The target is an FAD-binding PCMH-type domain-containing protein from Pseudomonadota.

Target sequence: MGDLQVRNRGTIGGSVANNDPAADYPAASLALGATINTDQRSISADDFFTGLFETALGEGEIVTSVSFPTPDKAAYVKFPNPATRYALVGVFVASGSDGVRVAVTGAGQNGVFRAEALESTLNGNFSANALDGVSVSPDGLATDIHAAADYRAHLIGVMAKRAVDACS

Starting nanobody, numbered sequentially along the chain: QVQLQESGGGLVQAGGSLRLSCAASGSILRIDLMGWYRQAPGKQRELVAHSFYDGYTNYADSVKGRFTISRDNAKNTVYLQMNSLKPEDTAVYYCNAYIELEGGIFVLYWGQGTQVTVSS

All structures here are modeled, so every effect on binding is a prediction rather than a measurement.

## Design 1

What happens when the nanobody's CDR3 takes G103R, G104L, F106I and V107M?

Result: The set is predicted to impair binding greatly, and no reliable pose emerges. Originally, G104 and F106 form backbone hydrogen bonds with target strand residues K78 and Y76, V107 rests against target helix residues A166 and C167, and G103 grazes target K78 and R162. The new side chains may disturb this strand pairing.

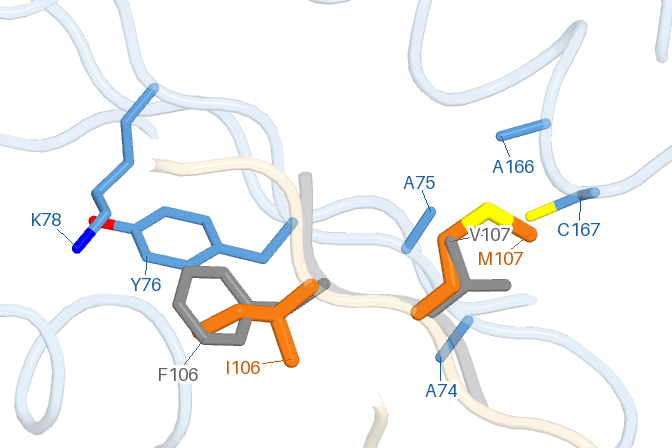
V107M and F106I near target Y76, K78, A166 and C167, with old side chains gray, new ones orange and target residues blue. Dashes in these pictures mark polar contacts in a single prediction; the text follows the consensus of the predictions, so the two can differ.

## Design 2

How does the starting nanobody respond to G104R and I105Y in CDR3?

Result: Predicted binding is greatly impaired, and the model cannot place the binder with confidence. G104 normally bonds to the backbone of target K78, while I105 lies against target V77. Arginine near that lysine, or a bulky ring near the valine, may fit poorly.

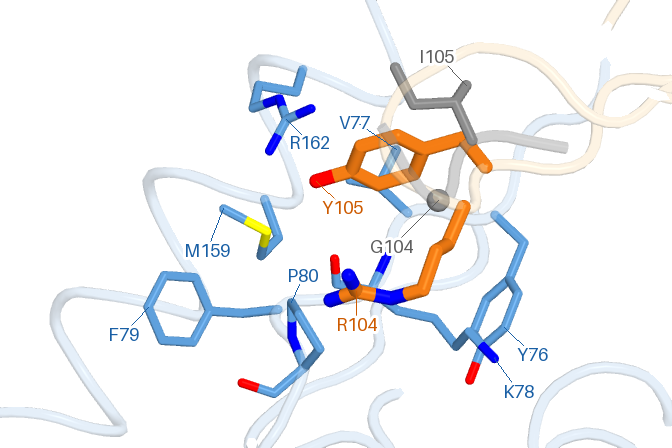
G104R and I105Y laid onto the earlier pose, near target V77, K78 and R162.

## Design 3

What do the CDR3 substitutions E100Q and F106N do?

Result: They are predicted to impair binding severely, leaving the pose uncertain. E100 has no lasting target contact to lose, whereas F106 both bonds to and lies against target Y76. Losing the aromatic ring is the likelier cause, though it is not tested alone.

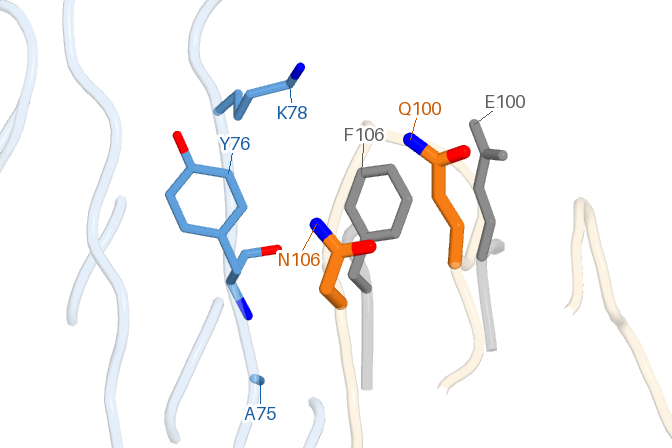
F106N and E100Q laid onto the earlier pose, near target A75, Y76 and K78.

## Design 4

How do Y98Q and I105A, both in CDR3, affect the starting design?

Result: Binding is predicted to be much weaker, with no dependable pose. In the starting complex, Y98 touches target A74 and I105 touches target V77. Both substitutions remove nonpolar surface, which the target's strand probably needs for a snug fit.

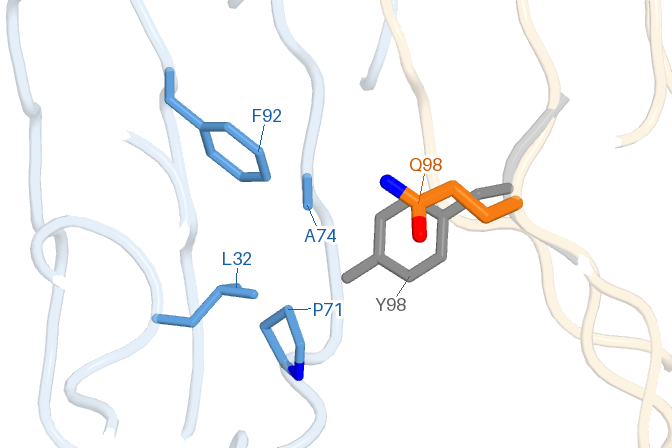
Y98Q laid onto the earlier pose, near target P71, A74 and F92.

## Design 5

What follows from N58R in CDR2 with G103D in CDR3?

Result: The pair is predicted to impair binding. N58 hydrogen-bonds to the backbone of target Q5. R58 still bonds to and touches Q5, but brings a positive charge close to target R7, a plausible source of repulsion. D103 loses the glycine's faint contact with target K78 and R162, despite their opposite charge.

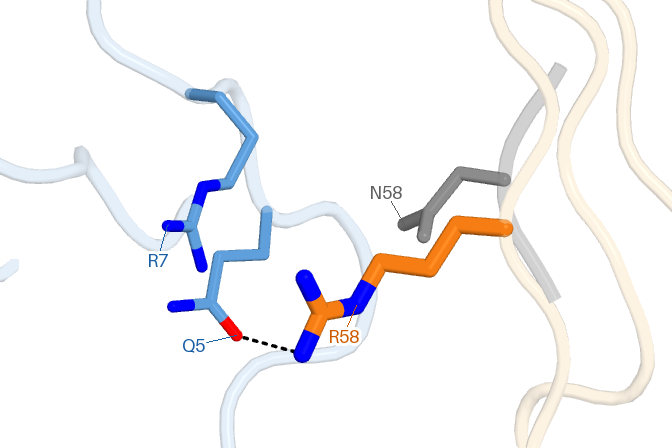
N58R beside target Q5 and R7.

## Design 6

What if D54F in CDR2 accompanies G103K, I105V and L108I in CDR3?

Result: A large impairment of binding is predicted, and the pose becomes unreliable. Phenylalanine cannot reproduce the salt bridge from D54 to target R9, and lysine adds positive charge near target K78 and R162. The other substitutions reshape side chains that met target V77, P71 and A74. No single cause stands out.

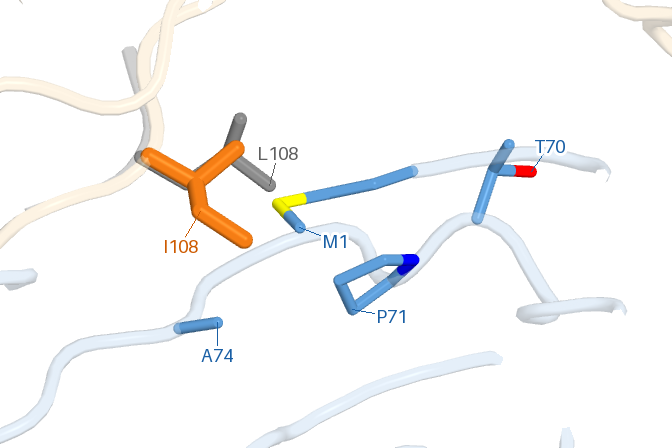
L108I near target T70, P71 and A74.

## Design 7

How do F52W and N58H in CDR2 combine with F106Q and L108D in CDR3?

Result: Together they are predicted to impair binding greatly. The nanobody adopts a different pose: W52 leaves target V6 for F79, Y151, L155 and V158, and H58 leaves target Q5 for Y151. Q106 and D108 lose the backbone bonds to target Y76 and A74, only brushing R162 and P80. These polar replacements may no longer anchor CDR3.

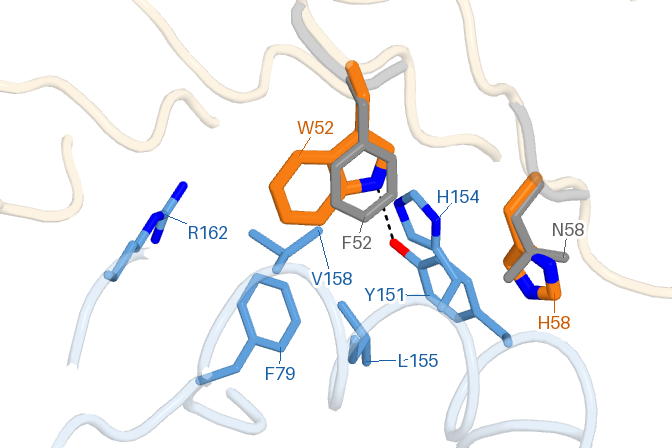
F52W and N58H near target F79, Y151, L155 and V158, with the old binder laid onto the new pose.

## Design 8

What is the effect of N58Q in CDR2 plus L108Y in CDR3?

Result: Modeled binding is heavily impaired, and no trustworthy pose is found. N58 originally bonds to the backbone of target Q5, while L108 nestles against target P71 and A74. The longer amide or the polar ring could misfit, but their effects cannot be separated.

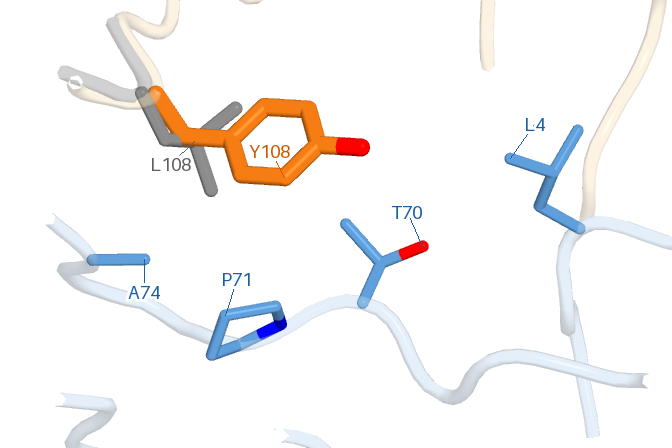
L108Y laid onto the earlier pose, near target T70, P71 and A74.

## Design 9

What changes with Y98F and G104N in CDR3?

Result: The pair is predicted to improve binding, and both carry forward in the best design so far. Without its hydroxyl, residue 98 trades target A74 for F92, a suitable aromatic partner. N104 keeps the backbone bond to target K78 and adds packing against K78 and P80, while binder F106 also gains contact with K78. Fuller packing probably explains the gain.

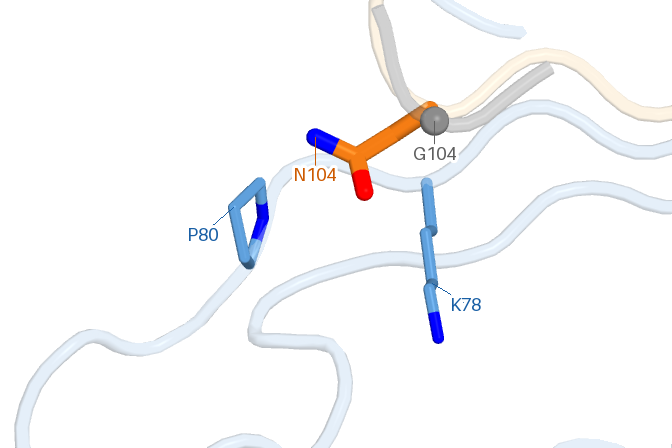
G104N beside target K78 and P80.

## Design 10

How does this new design fare with F52G and Y53F in CDR2, and N104G and F106N in CDR3?

Result: Predicted binding falls sharply. G52 loses target L4 and V6, G104 loses its bond to target K78, and N106 retains only the backbone bond to target Y76. Residue 53 makes no steady contact either way, and the salt bridge from binder D54 to target R9 disappears. Both loops seem to lose too much packing.

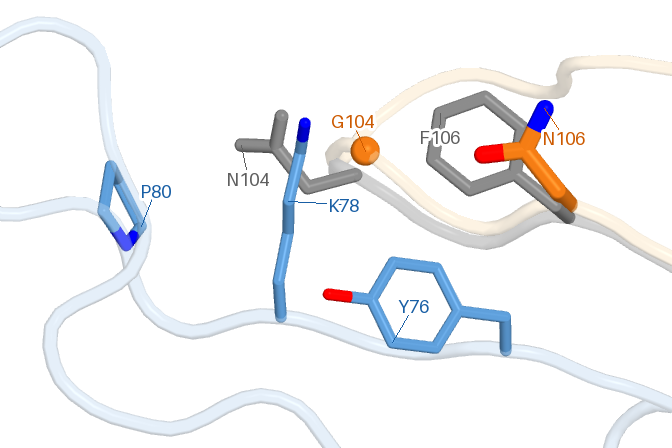
F106N and N104G near target Y76, K78 and P80.

## Design 11

What comes of Y56W in CDR2 and V107L in CDR3?

Result: These substitutions are predicted to impair binding. The pose shifts, with W56 leaving target R9 for I12, G13 and V63 to S65, and L107 adding target A75 to A166 and C167. CDR1 reaches target Y25 and F68, but binder Y37 loses its bond to target T70, and H50 and F52 lose target L4 and V6. The extra bulk may displace the nanobody.

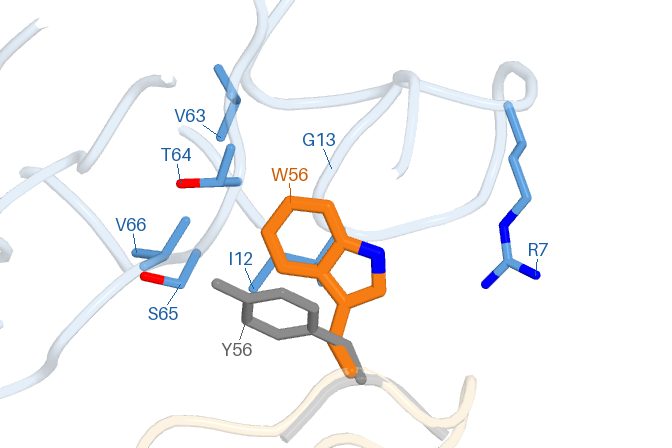
Y56W near target I12, G13 and V63 to S65, with the old binder laid onto the new pose.

## Design 12

How do F52L in CDR2 and L108W in CDR3 compare with the best design so far?

Result: Predicted binding is about the same, and neither is retained. L52 loses steady contact with target L4 and V6, and framework Y37 loses its bond to target T70. W108 preserves leucine's contacts with target P71 and A74, including the backbone bond, suggesting room for a large hydrophobic group.

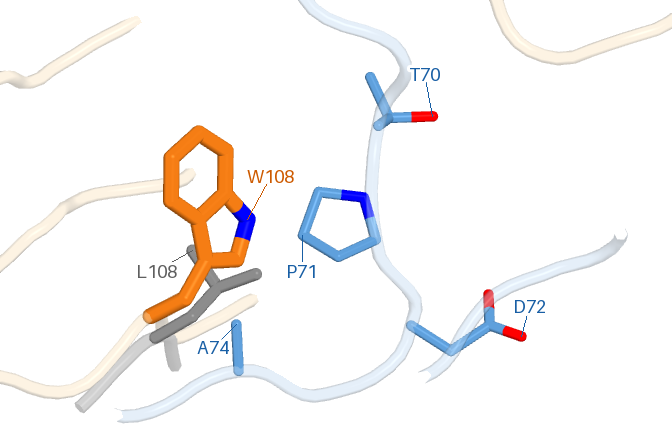
L108W beside target T70, P71 and A74.

## Design 13

What happens with N104G and I105P in CDR3?

Result: The combination is predicted to impair binding. G104 loses its hold on target K78 and P80, P105 only skims target V77, and binder F106 loses K78. A new bond from binder H50 to the backbone of target Q5 does not compensate. Proline's constrained backbone probably suits strand pairing poorly.

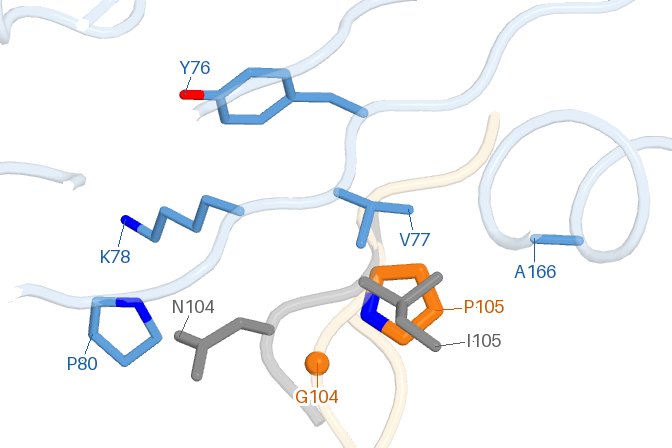
I105P and N104G near target V77, K78 and P80.

## Design 14

What do Y56I in CDR2 and V107S in CDR3 bring?

Result: Binding is predicted to stay roughly unchanged, so neither carries forward. I56 still touches target R9, although binder D54 loses its salt bridge there. S107 exchanges packing against target A166 and C167 for hydrogen bonds to the backbones of target A74 and A166. Gains and losses may cancel.

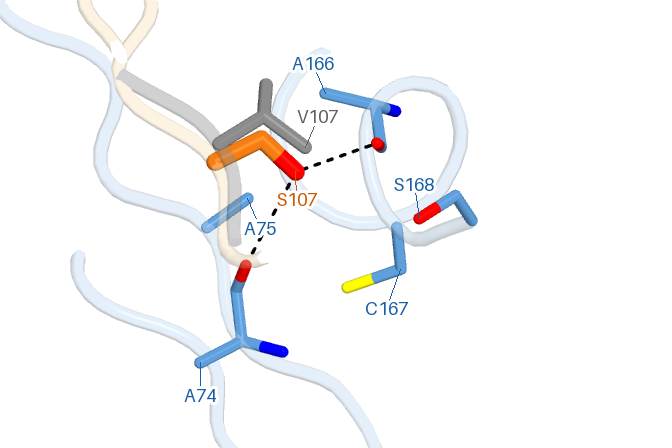
V107S near target A74, A166 and C167.

## Design 15

What is the outcome of H50N with F52L, both in CDR2?

Result: This pair is predicted to improve binding and joins Y98F and G104N in the best design so far. N50 touches target L4 as histidine did, and L52 keeps target V6 while giving up L4. With no new contact formed, the reason for the gain is unclear.

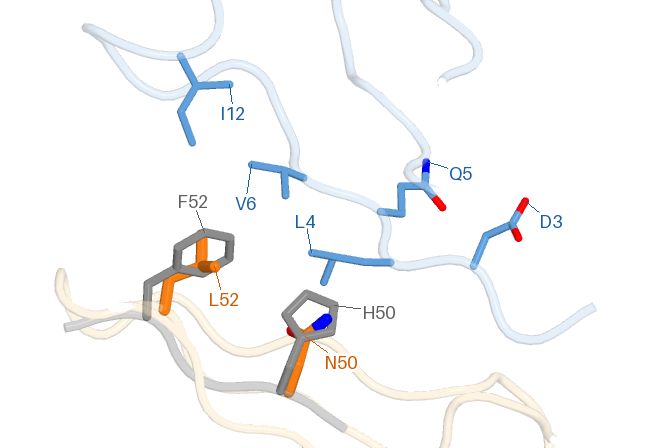
F52L and H50N near target L4, Q5 and V6.

## Design 16

What about D32K and L33S in CDR1, with N50H and Y53F in CDR2?

Result: An improvement in binding is predicted, and all four carry forward, restoring the original H50. Residues 32 and 53 have no steady target contact before or after. S33 gives up target L4, but H50 retains it and binder N58 now reaches it. Framework L47 gains a backbone bond to target G2. The target's N-terminal segment may sit better, though no substitution can claim the credit.

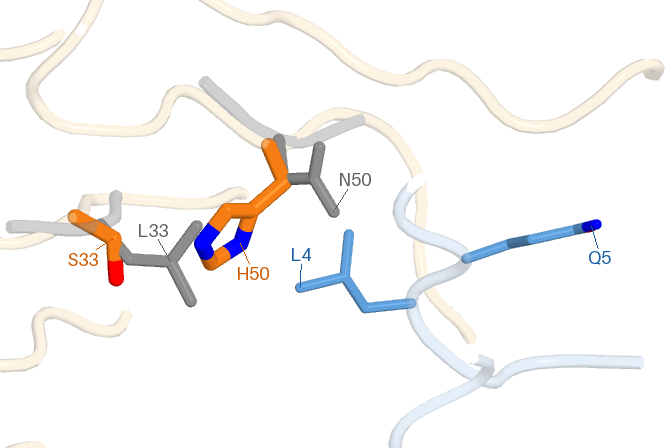
N50H and L33S near target L4 and Q5.

## Design 17

How does N58E in CDR2 work with I105V, F106M and L108G in CDR3?

Result: The set is predicted to impair binding greatly. E58 touches target Q5 but loses the backbone bond and target L4. V105 still meets target V77, M106 loses target K78, and G108 loses packing against target P71 and A74. Binder F98 gains A74, while W110 loses its bond to target D72. The backbone bonds at 106 and 108 survive, suggesting that they alone are insufficient.

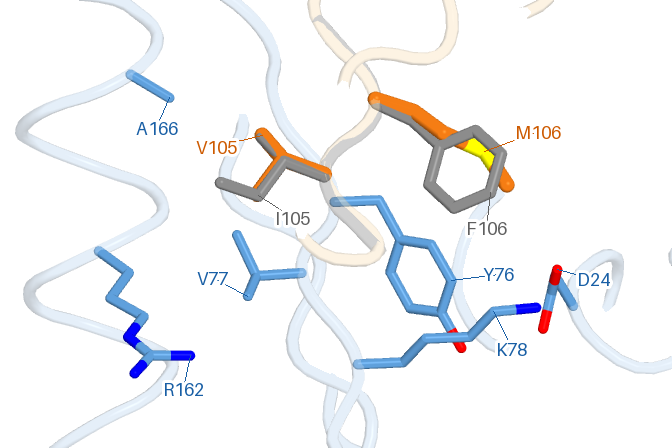
F106M and I105V near target Y76, V77 and K78.

## Design 18

What results from N58D in CDR2 and V107M in CDR3?

Result: Predicted binding is greatly impaired. D58 scarcely reaches target L4 and loses the bond to target Q5, plausibly because aspartate lacks asparagine's hydrogen-bond donor. Binder L47 and H50 also lose L4, and L47 loses its bond to target G2. M107 trades target C167 for A75 while keeping A166, and may contribute to the decline.

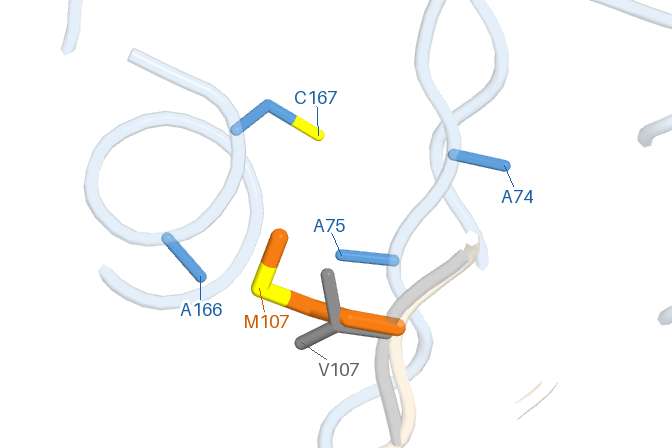
V107M near target A75, A166 and C167.

## The best design and the target's preferences

Design 16 is the best overall, with a confident modeled interface and far better predicted binding than the start. It carries D32K, L33S, F52L, Y53F, Y98F and G104N.

Final sequence: QVQLQESGGGLVQAGGSLRLSCAASGSILRIKSMGWYRQAPGKQRELVAHSLFDGYTNYADSVKGRFTISRDNAKNTVYLQMNSLKPEDTAVYYCNAFIELEGNIFVLYWGQGTQVTVSS

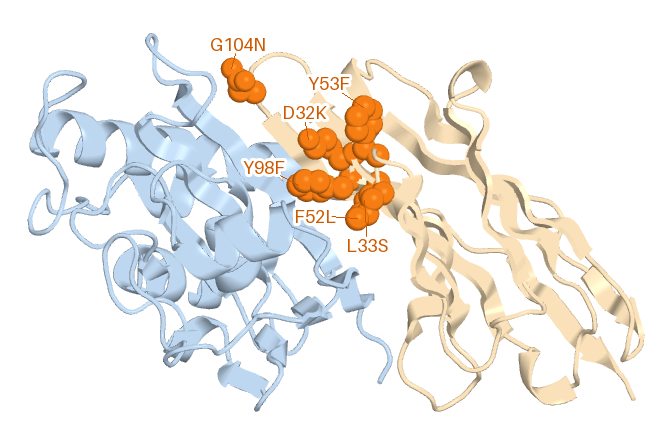
The final complex, target pale blue and binder pale orange, with side chains that differ from the start as orange spheres.

The predictions favor a CDR3 that pairs with the target's strand, with binder 104, 106 and 108 bonding to the backbones of target K78, Y76 and A74. They favor asparagine at 104, isoleucine at 105 against target V77, an aromatic ring at 106, a sizable hydrophobe at 108 and phenylalanine at 98 against target F92. A compact residue at 107, valine or possibly serine, suits the target's helix. Framework Y37 and W110 hold the neighboring target residues T70 to D72.

At the target's N-terminal segment, the predictions favor binder L47 and H50 around target L4, leucine at 52 against target V6, and asparagine at 58 bonding to target Q5. Binder D54 and Y56 meet target R9, although the salt bridge appears dispensable in some settings.

The predictions disfavor replacing binder N58, I105 or F106, enlarging 107, placing tryptophan at 56, and stripping the hydrophobic side chain from 108. Because every design combines substitutions, these preferences remain inferences about individual positions.